The target is a HicB-like antitoxin domain from a bacterium of the Patescibacteria group. In toxin-antitoxin systems of this kind, the HicB antitoxin holds the HicA toxin in check.

Target sequence: MNKKKILNYLIIIEPDERTGTDEPCFSVYCPILGLADSGDTIEEAMANMTELIKFHLESLSKEGEPIPIEKPEKGIIGTLQVPLPKLAKLIPA

The site has two faces. One is a helix from Asn48 to Glu63, which offers greasy Leu52 and Phe55, polar His56 and Ser59, and charged Lys62 and Glu63. The other is a sheet edge, with acidic Glu14, Asp16 and Glu17 near Arg18, a turn at Thr19 to Thr21, and a strand pair carrying Tyr29, Leu35, Ala36 and Asp37.

The binder is a 92-residue helical miniprotein. Its helix 3 lies along the target's helix, its helix 4 reaches the strands, and the loop between them sits near the target's turn.

Starting binder sequence: MKEEAIRLIEEIIELADEAQSADFEEKVEIFEEMLEKVEELMELLPDDGFLQEVRYMAKKLADKPDQSKRFDRVTLAQIAHLLRRIKRKLKQ

Each mutant below is built on the incumbent, the best design so far, and is compared with it. The structures and the shifts in binding all come from computer models; nobody has measured them.

### Mutant 1: F24Y

The change is F24Y, in helix 2 of the binder. Phe24 rests against the target's Thr19 and Gly20. Binding of the target by this binder after F24Y is predicted to remain comparable, so the incumbent stays. Tyr24 touches the same two residues. The likely reason is that the aromatic ring, which both residues share, does most of the work here.

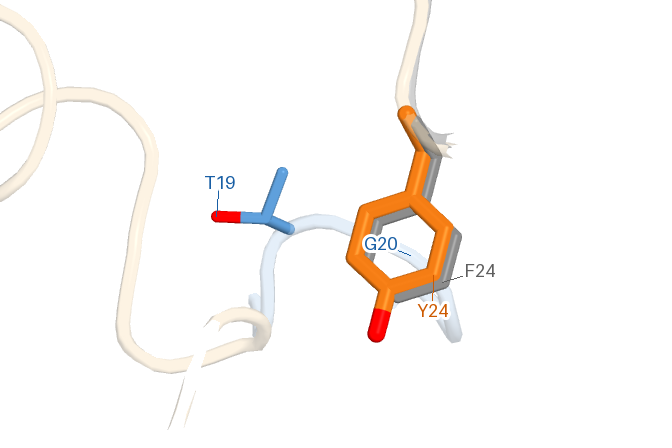
F24Y beside the target's Thr19 and Gly20, with the old side chain in gray, the new one in orange and the target's residues in blue. Throughout, dashed lines are the polar contacts of just the one model drawn; the text follows the consensus of the predictions, so the two can differ.

### Mutant 2: Y56D + Q78W

Two changes arrive together. Tyr56, in helix 3, sits against the target's Leu52 and Phe55; Gln78, in helix 4, lies against Leu35. The Y56D + Q78W variant is predicted to bind the target far worse, and the incumbent stays. The model cannot place this mutant reliably, so there are no new contacts to read. Asp56 would set a negative charge against two greasy residues, which probably hurts, but the pair does not show how much Trp78 contributes.

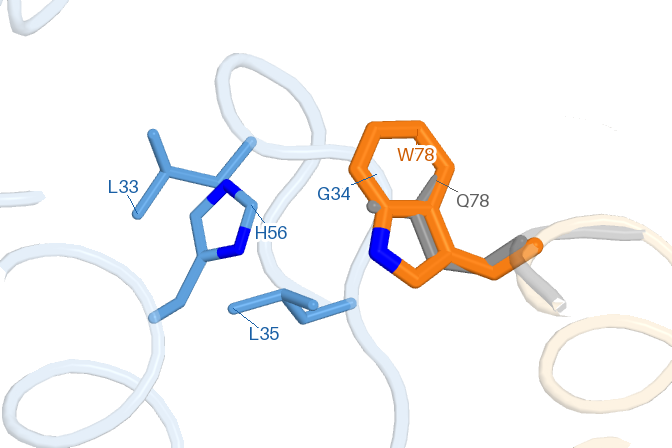
Q78W near the target's Leu33, Gly34, Leu35 and His56.

### Mutant 3: Q78S

Here position 78 changes alone. Gln78 still lies against the target's Leu35. For Q78S, the predicted outcome is a loss of affinity, and the incumbent stays. Again the model gives no trustworthy placement. Serine is much shorter than glutamine, so it probably gives up the contact with Leu35.

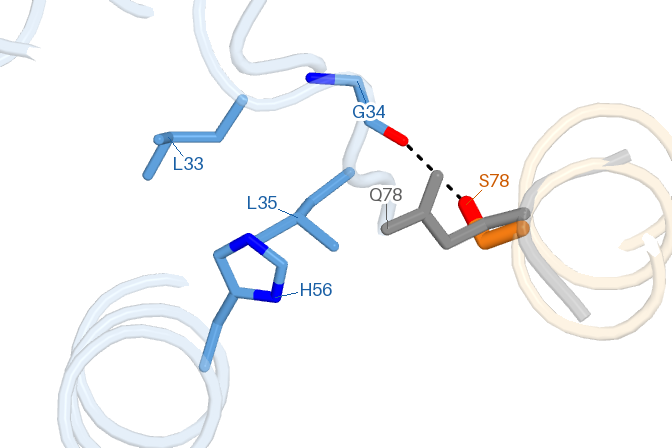
Q78S near the target's Leu33, Gly34, Leu35 and His56.

### Mutant 4: Q78K

The same glutamine, with the same contact to the target's Leu35, now becomes lysine. The Q78K variant is thought to leave this binder better able to bind the target, and it becomes the new incumbent. Lys78 keeps the contact with Leu35 and adds a hydrogen bond from its side chain to the backbone of Leu33. A long chain with a polar end plausibly suits a spot where a greasy side chain lies next to exposed backbone.

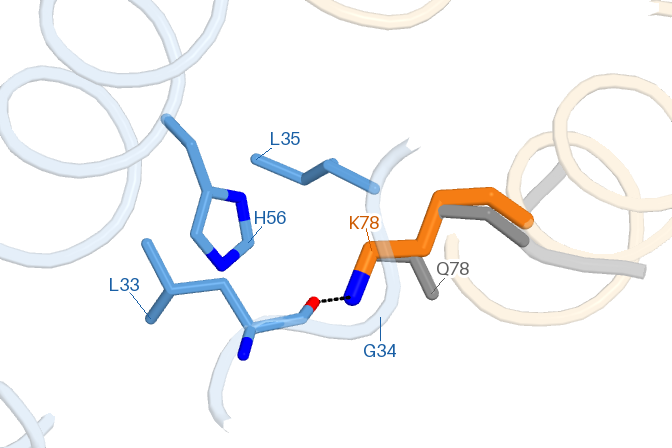
Q78K near the target's Leu33, Gly34, Leu35 and His56.

### Mutant 5: G49L + K89M

Gly49, at the start of helix 3, makes backbone hydrogen bonds to the target's Ser59 and Glu63. Lys89, in helix 4, forms a salt bridge with the same Glu63. Binding of the target by this binder after G49L + K89M is predicted to deteriorate sharply, so the incumbent stays. The mutant has no dependable modelled placement. Methionine cannot pair with Glu63 as lysine does, which may be part of the loss, though the two changes are not separated.

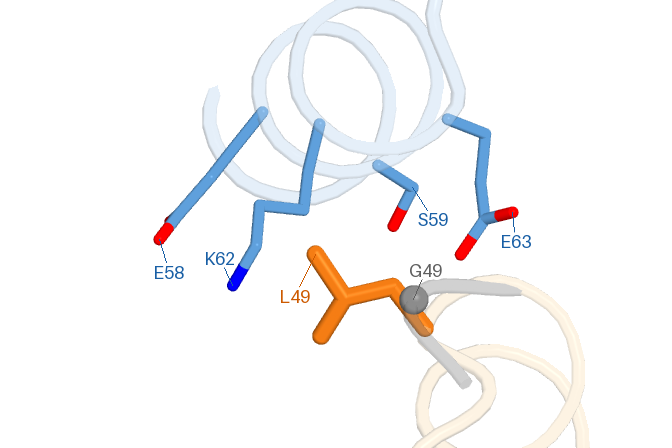
G49L near the target's Glu58, Ser59, Lys62 and Glu63.

### Mutant 6: K27Q + Y56F

Lys27, in helix 2, has no steady contact with the target. Tyr56 sits against the target's Leu52 and Phe55. The K27Q + Y56F variant is predicted to bind the target about as well as the incumbent, which stays. Gln27 only grazes Thr19, while Phe56 keeps both neighbors and also touches Glu51. Phenylalanine preserves the aromatic ring, probably the part of Tyr56 that matters to this greasy patch.

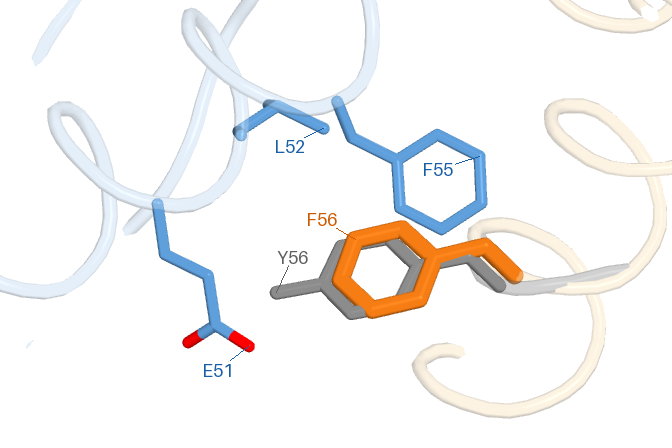
Y56F against the target's Glu51, Leu52 and Phe55.

### Mutant 7: Y56F

Now position 56 is changed alone, again starting from Tyr56 against the target's Leu52 and Phe55. For Y56F, the predicted outcome is no real change in affinity, and the incumbent stays. Phe56 reaches Glu51, Leu52 and Phe55, as it does alongside K27Q. The tyrosine hydroxyl makes no hydrogen bond to the target in the incumbent, which fits with its removal costing little.

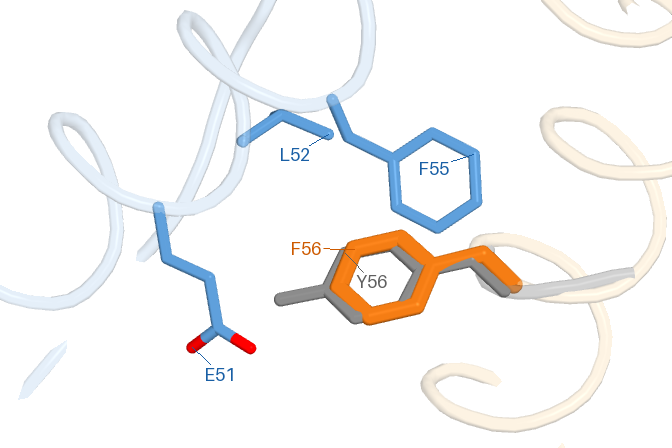
Y56F, as a lone change, against the target's Glu51, Leu52 and Phe55.

### Mutant 8: K60H + V74T

Lys60, in helix 3, forms a salt bridge with the target's Asp37. Val74, in helix 4, nestles against Tyr29, Leu35 and Ala36. The K60H + V74T variant is thought to leave this binder less able to bind the target, so the incumbent stays. His60 makes only marginal contact with Asp37, while Thr74 keeps all three of valine's neighbors. Elsewhere, the binder's Gln67 gains hydrogen bonds to Arg18 and Thr19, and Lys64 moves away from the like charge of Arg18. Histidine is mostly neutral near physiological pH, so a weaker pairing with Asp37 is a plausible cause, but Thr74 may share the blame.

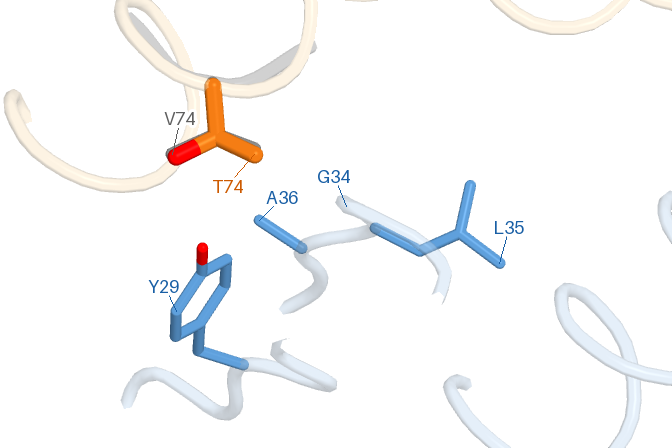
V74T against the target's Tyr29, Gly34, Leu35 and Ala36.

### Mutant 9: R70K

Arg70, in helix 4, has a salt bridge with the target's Glu14 and rests on Ser27 and Tyr29. Binding of the target by this binder after R70K is predicted to improve, and this mutant becomes the new incumbent. Lys70 still rests on Ser27 and Tyr29, and its backbone now hydrogen-bonds to Asp16, but the salt bridge with Glu14 is absent. Nearby, the binder's Ser68 gains a hydrogen bond to Ser27, and Lys69 a salt bridge with Glu17. Those neighboring gains may outweigh the lost pairing, though the contacts alone do not settle it.

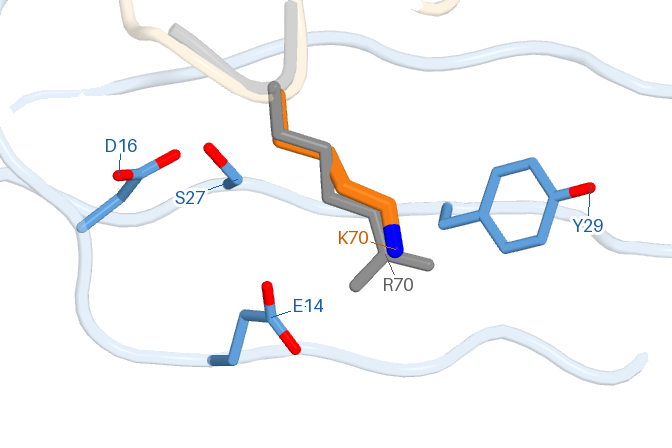
R70K near the target's Glu14, Asp16, Ser27 and Tyr29.

### Mutant 10: Q52Y + P65T

Both starting residues have only slight contact with the target: Gln52, in helix 3, with Phe55 and Lys62, and Pro65, in the loop, with Thr19. The Q52Y + P65T variant is predicted to bind the target far worse, and the incumbent stays. No confident arrangement of this mutant emerges. Tyrosine is much bulkier than glutamine and may not fit in the space at position 52, but the pair leaves the role of Thr65 open.

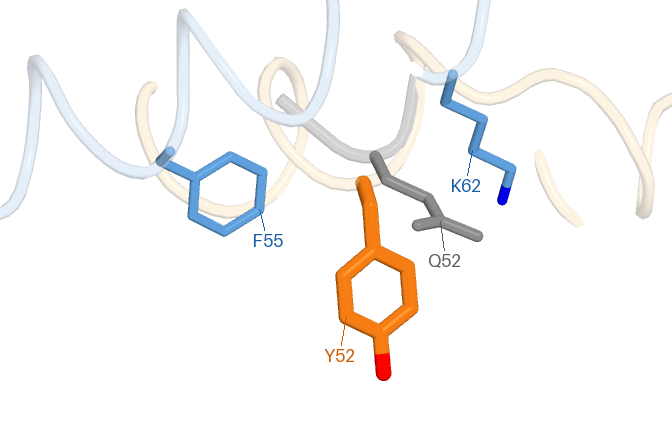
Q52Y, laid onto the earlier design's pose, near the target's Phe55 and Lys62.

### Mutant 11: Y56F + Q67T

Tyr56 again sits against the target's Leu52 and Phe55. Gln67, in the loop, hydrogen-bonds to Ser38. For Y56F + Q67T, the predicted outcome is a gain of affinity, making this the new incumbent. Phe56 touches Glu51, Leu52 and Phe55, and the backbone of Thr67 hydrogen-bonds to Arg18 and Thr19. The binder's Met57 gains Leu52, Pro65 a backbone hydrogen bond to Thr19, and Asp66 a contact with Arg18. In exchange, Ser68 and Asp72 lose hydrogen bonds to Thr19, and Lys70 its contact with Ser27. Since Y56F alone is predicted to be neutral in an earlier incumbent, the gain probably depends on Thr67, although Q67T is not tested by itself.

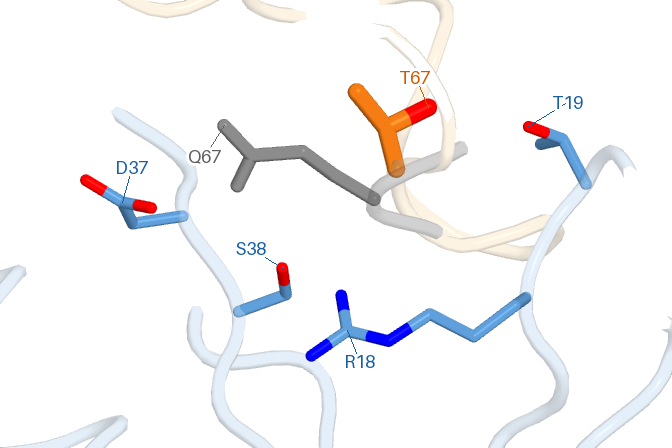
Q67T near the target's Arg18, Thr19, Asp37 and Ser38.

### Mutant 12: D48N + F71L

Asp48, in the loop before helix 3, lies close to the target's Glu63, negative beside negative. Phe71, in helix 4, covers Glu14, Ser27, Tyr29 and Ala36. The D48N + F71L variant is thought to leave this binder better able to bind the target, and it becomes the new incumbent. Asn48 just grazes Glu63. Leu71 lies against Ser27, Val28, Tyr29 and Ala36, while the binder's Val74 loses Leu35. Removing the repulsion at Glu63 is a likely help, but the share owed to Leu71 is unknown.

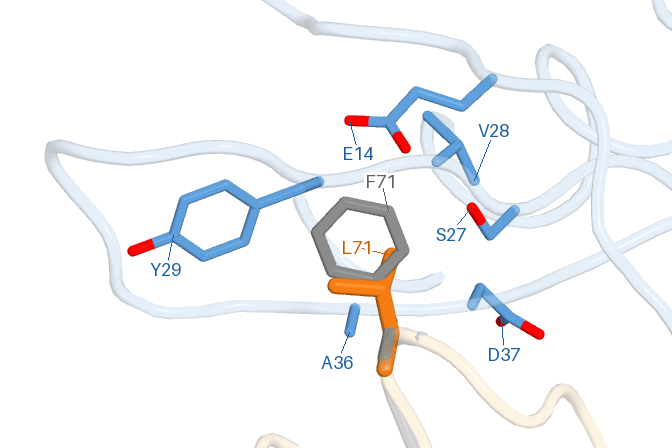
F71L near the target's Glu14, Ser27, Val28, Tyr29, Ala36 and Asp37.

### Mutant 13: K60R + D66N

Lys60 holds its salt bridge with the target's Asp37. Asp66, in the loop, touches Arg18 and Thr21, and its side chain hydrogen-bonds to Thr21 and to the backbone of Thr19, Gly20 and Thr21. Binding of the target by this binder after K60R + D66N is predicted to remain comparable, so the incumbent stays. Arg60 keeps the salt bridge. Asn66 retains Arg18 and the bond to the backbone of Thr19, gains a backbone hydrogen bond to Arg18, and loses its contacts with Gly20 and Thr21. At position 60, a preserved positive charge probably explains the tolerance.

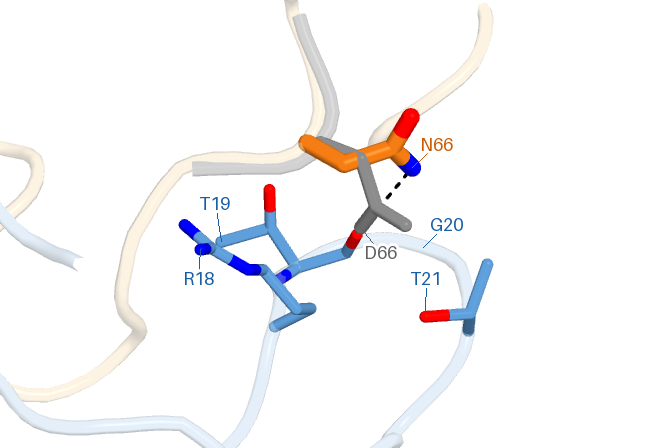
D66N near the target's Arg18, Thr19, Gly20 and Thr21.

### Mutant 14: E53F + L71M

Glu53, in helix 3, lies against the target's Phe55, His56 and Ser59, with hydrogen bonds to the last two. Leu71 touches Ser27, Val28, Tyr29 and Ala36. The E53F + L71M variant is predicted to bind the target better, and it becomes the new incumbent. Phe53 gives up the hydrogen bonds but spans Leu35, Leu52, Phe55, His56 and Ser59, while Met71 touches only Asp37. Around the loop, Thr67 gains a hydrogen bond to Thr19, Ser68 one to Ser27, and Lys70 a contact with Ser27. Gly49 loses its bond to Ser59, Met57 its contact with Leu52, and Lys69 its bond to Asp16. An aromatic ring suits the greasy cluster at Leu35, Leu52 and Phe55, so Phe53 is the likelier source of the gain.

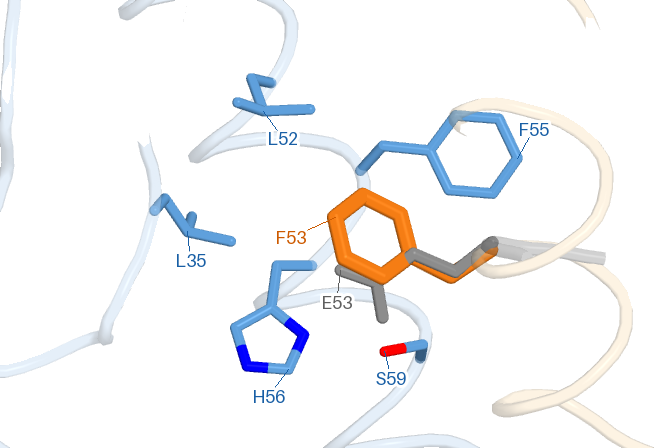
E53F against the target's Leu35, Leu52, Phe55, His56 and Ser59.

### Mutant 15: F50L + F56V

Phe50, in helix 3, covers the target's Ser59, Leu60, Glu63 and Glu65. Phe56 covers Glu51, Leu52 and Phe55. For F50L + F56V, the predicted outcome is no real change in affinity, and the incumbent stays. Leu50 keeps only Glu63 and Glu65, Val56 keeps only Phe55, and the binder's Asp66 loses its backbone bond to Arg18. Both new side chains remain greasy, which may be why the lost contacts cost so little.

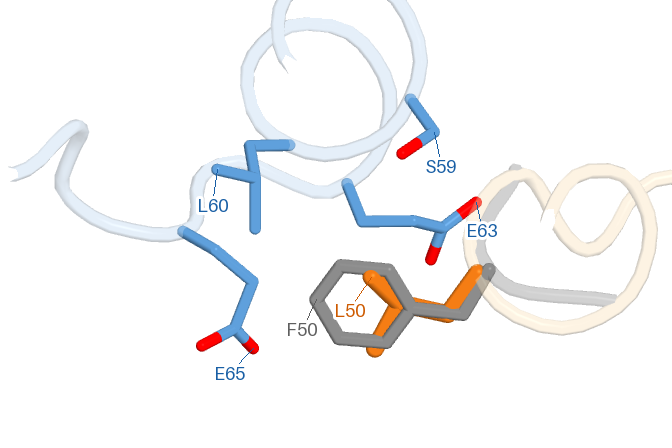
F50L near the target's Ser59, Leu60, Glu63 and Glu65.

### Mutant 16: N48S + Q52A

Asn48 grazes the target's Glu63, and Gln52 hydrogen-bonds to Lys62. The N48S + Q52A variant is thought to leave this binder just as able to bind the target, so the incumbent stays. Ser48 hydrogen-bonds to Glu63, and Ala52 only brushes Phe55. The backbone of Phe50 gains a bond to Glu63, while Lys70 loses its salt bridge with Glu14. New polar contacts at Glu63 may offset those lost elsewhere.

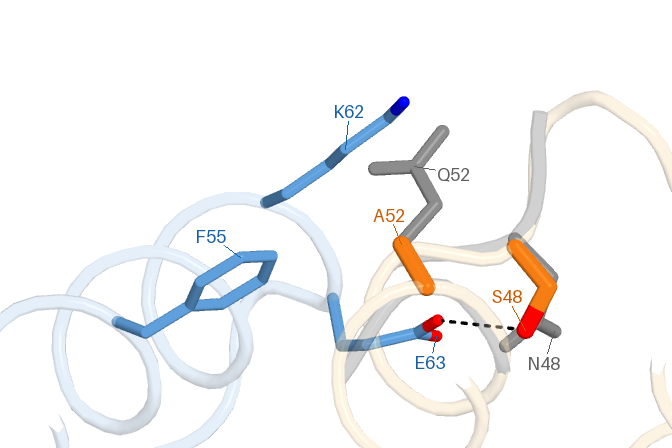
N48S + Q52A near the target's Phe55, Lys62 and Glu63.

### Mutant 17: N48R + V74T

Asn48 grazes the target's Glu63, and Val74 nestles against Tyr29, Leu35 and Ala36. Binding of the target by this binder after N48R + V74T is predicted to deteriorate, and the incumbent stays. Arg48 forms a salt bridge with Glu63, and Thr74 keeps valine's neighbors. The backbones of Phe50 and Lys69 gain hydrogen bonds, to Glu63 and to Asp16 and Glu17 respectively, but Asp66 loses its contact with Arg18 and its bonds to the backbone of Thr19 and Gly20. Threonine is more polar than valine, a plausible handicap in this greasy pocket, though the pair does not isolate it.

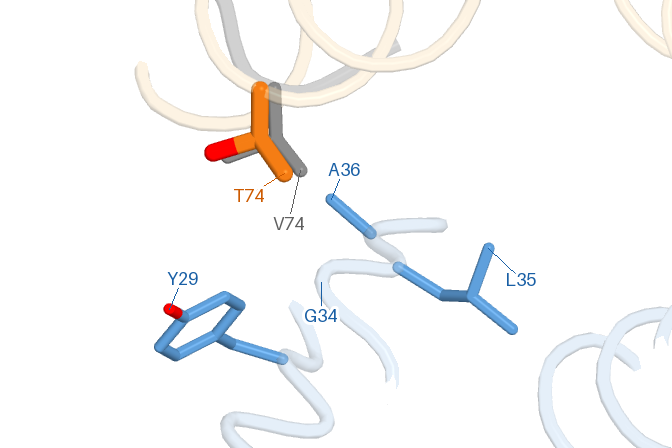
V74T, here paired with N48R, against the target's Tyr29, Gly34, Leu35 and Ala36.

### Mutant 18: F53E + T67M

Phe53 spans the target's Leu35, Leu52, Phe55, His56 and Ser59. Thr67 hydrogen-bonds to Arg18 and Thr19. The F53E + T67M variant is predicted to bind the target far worse, so the incumbent stays. Glu53 regains hydrogen bonds to His56 and Ser59 but loses Leu35 and Leu52. Met67 keeps backbone bonds to Thr19 and loses the one to Arg18. Nearby, Pro65 and Asp66 drop some loop bonds, while Gly49, Gln52 and Asp66 pick up others. Trading a greasy ring for a charge beside Leu35 and Leu52 probably hurts, with an unknown share due to Met67.

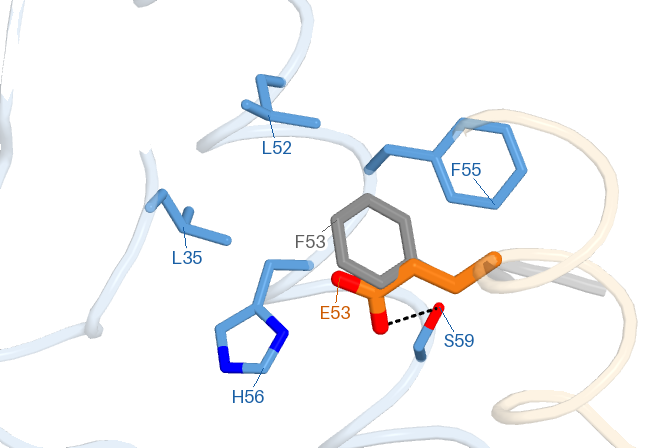
F53E near the target's Leu35, Leu52, Phe55, His56 and Ser59.

### Mutant 19: F50L

Position 50 is now changed alone, from Phe50 covering the target's Ser59, Leu60, Glu63 and Glu65. For F50L, the predicted outcome is no real change in affinity, and the incumbent stays. Leu50 keeps Glu63 and Glu65 but not Ser59 or Leu60. A greasy side chain of either shape seems to be enough here.

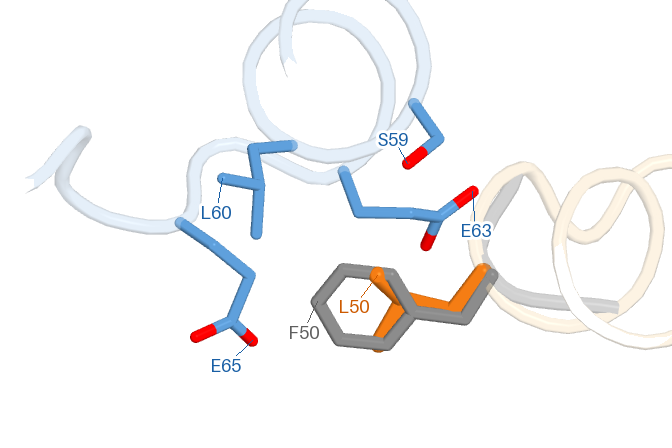
F50L, as a lone change, near the target's Ser59, Leu60, Glu63 and Glu65.

### The best design and what this target wants

The overall best is the E53F + L71M mutant, which also carries Q78K, R70K, Y56F, Q67T and D48N. It is predicted to bind far better than the starting design.

Final binder sequence: MKEEAIRLIEEIIELADEAQSADFEEKVEIFEEMLEKVEELMELLPDNGFLQFVRFMAKKLADKPDTSKKMDRVTLAKIAHLLRRIKRKLKQ

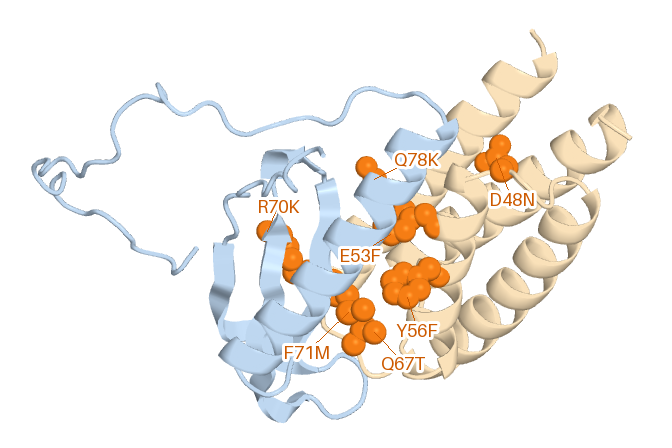
The whole final complex, with the target in pale blue, the binder in pale orange, and the side chains that differ from the start as orange spheres.

Along the target's helix, the predictions favor greasy side chains. Position 53 appears to want an aromatic ring against Leu35, Leu52 and Phe55, although both tests there are paired with other changes. Position 56 accepts tyrosine or phenylalanine equally, and valine in a pair; aspartate appears only in a pair that fails badly. Position 50 accepts phenylalanine or leucine.

At the strands, valine is the safer choice at position 74, since threonine appears in two weaker pairs. Position 78 gives the clearest lesson, because its changes are tested alone: lysine is favored over glutamine, and serine is worse. Lysine is also favored over arginine at position 70.

Charge should complement the target. Lysine or arginine at position 60 can pair with Asp37, while histidine is suspect. Lys89 and Arg85 face Glu63 and Glu65; K89M appears only in a badly weakened pair, and Arg85 is never varied. Near Glu63, position 48 does well with a small neutral residue such as asparagine or serine. Arginine there forms a salt bridge, yet its pair is still predicted to be weaker.

The loop works largely through hydrogen bonds around Arg18 to Thr21. Threonine at position 67 looks favorable, but is never isolated. Caution is also sensible about bulk at positions 49 and 52, where leucine and tyrosine each appear in pairs with a large predicted loss. In short, the predictions favor greasy contacts at the center, matched charges around them, and a loop that keeps its bonds to the turn.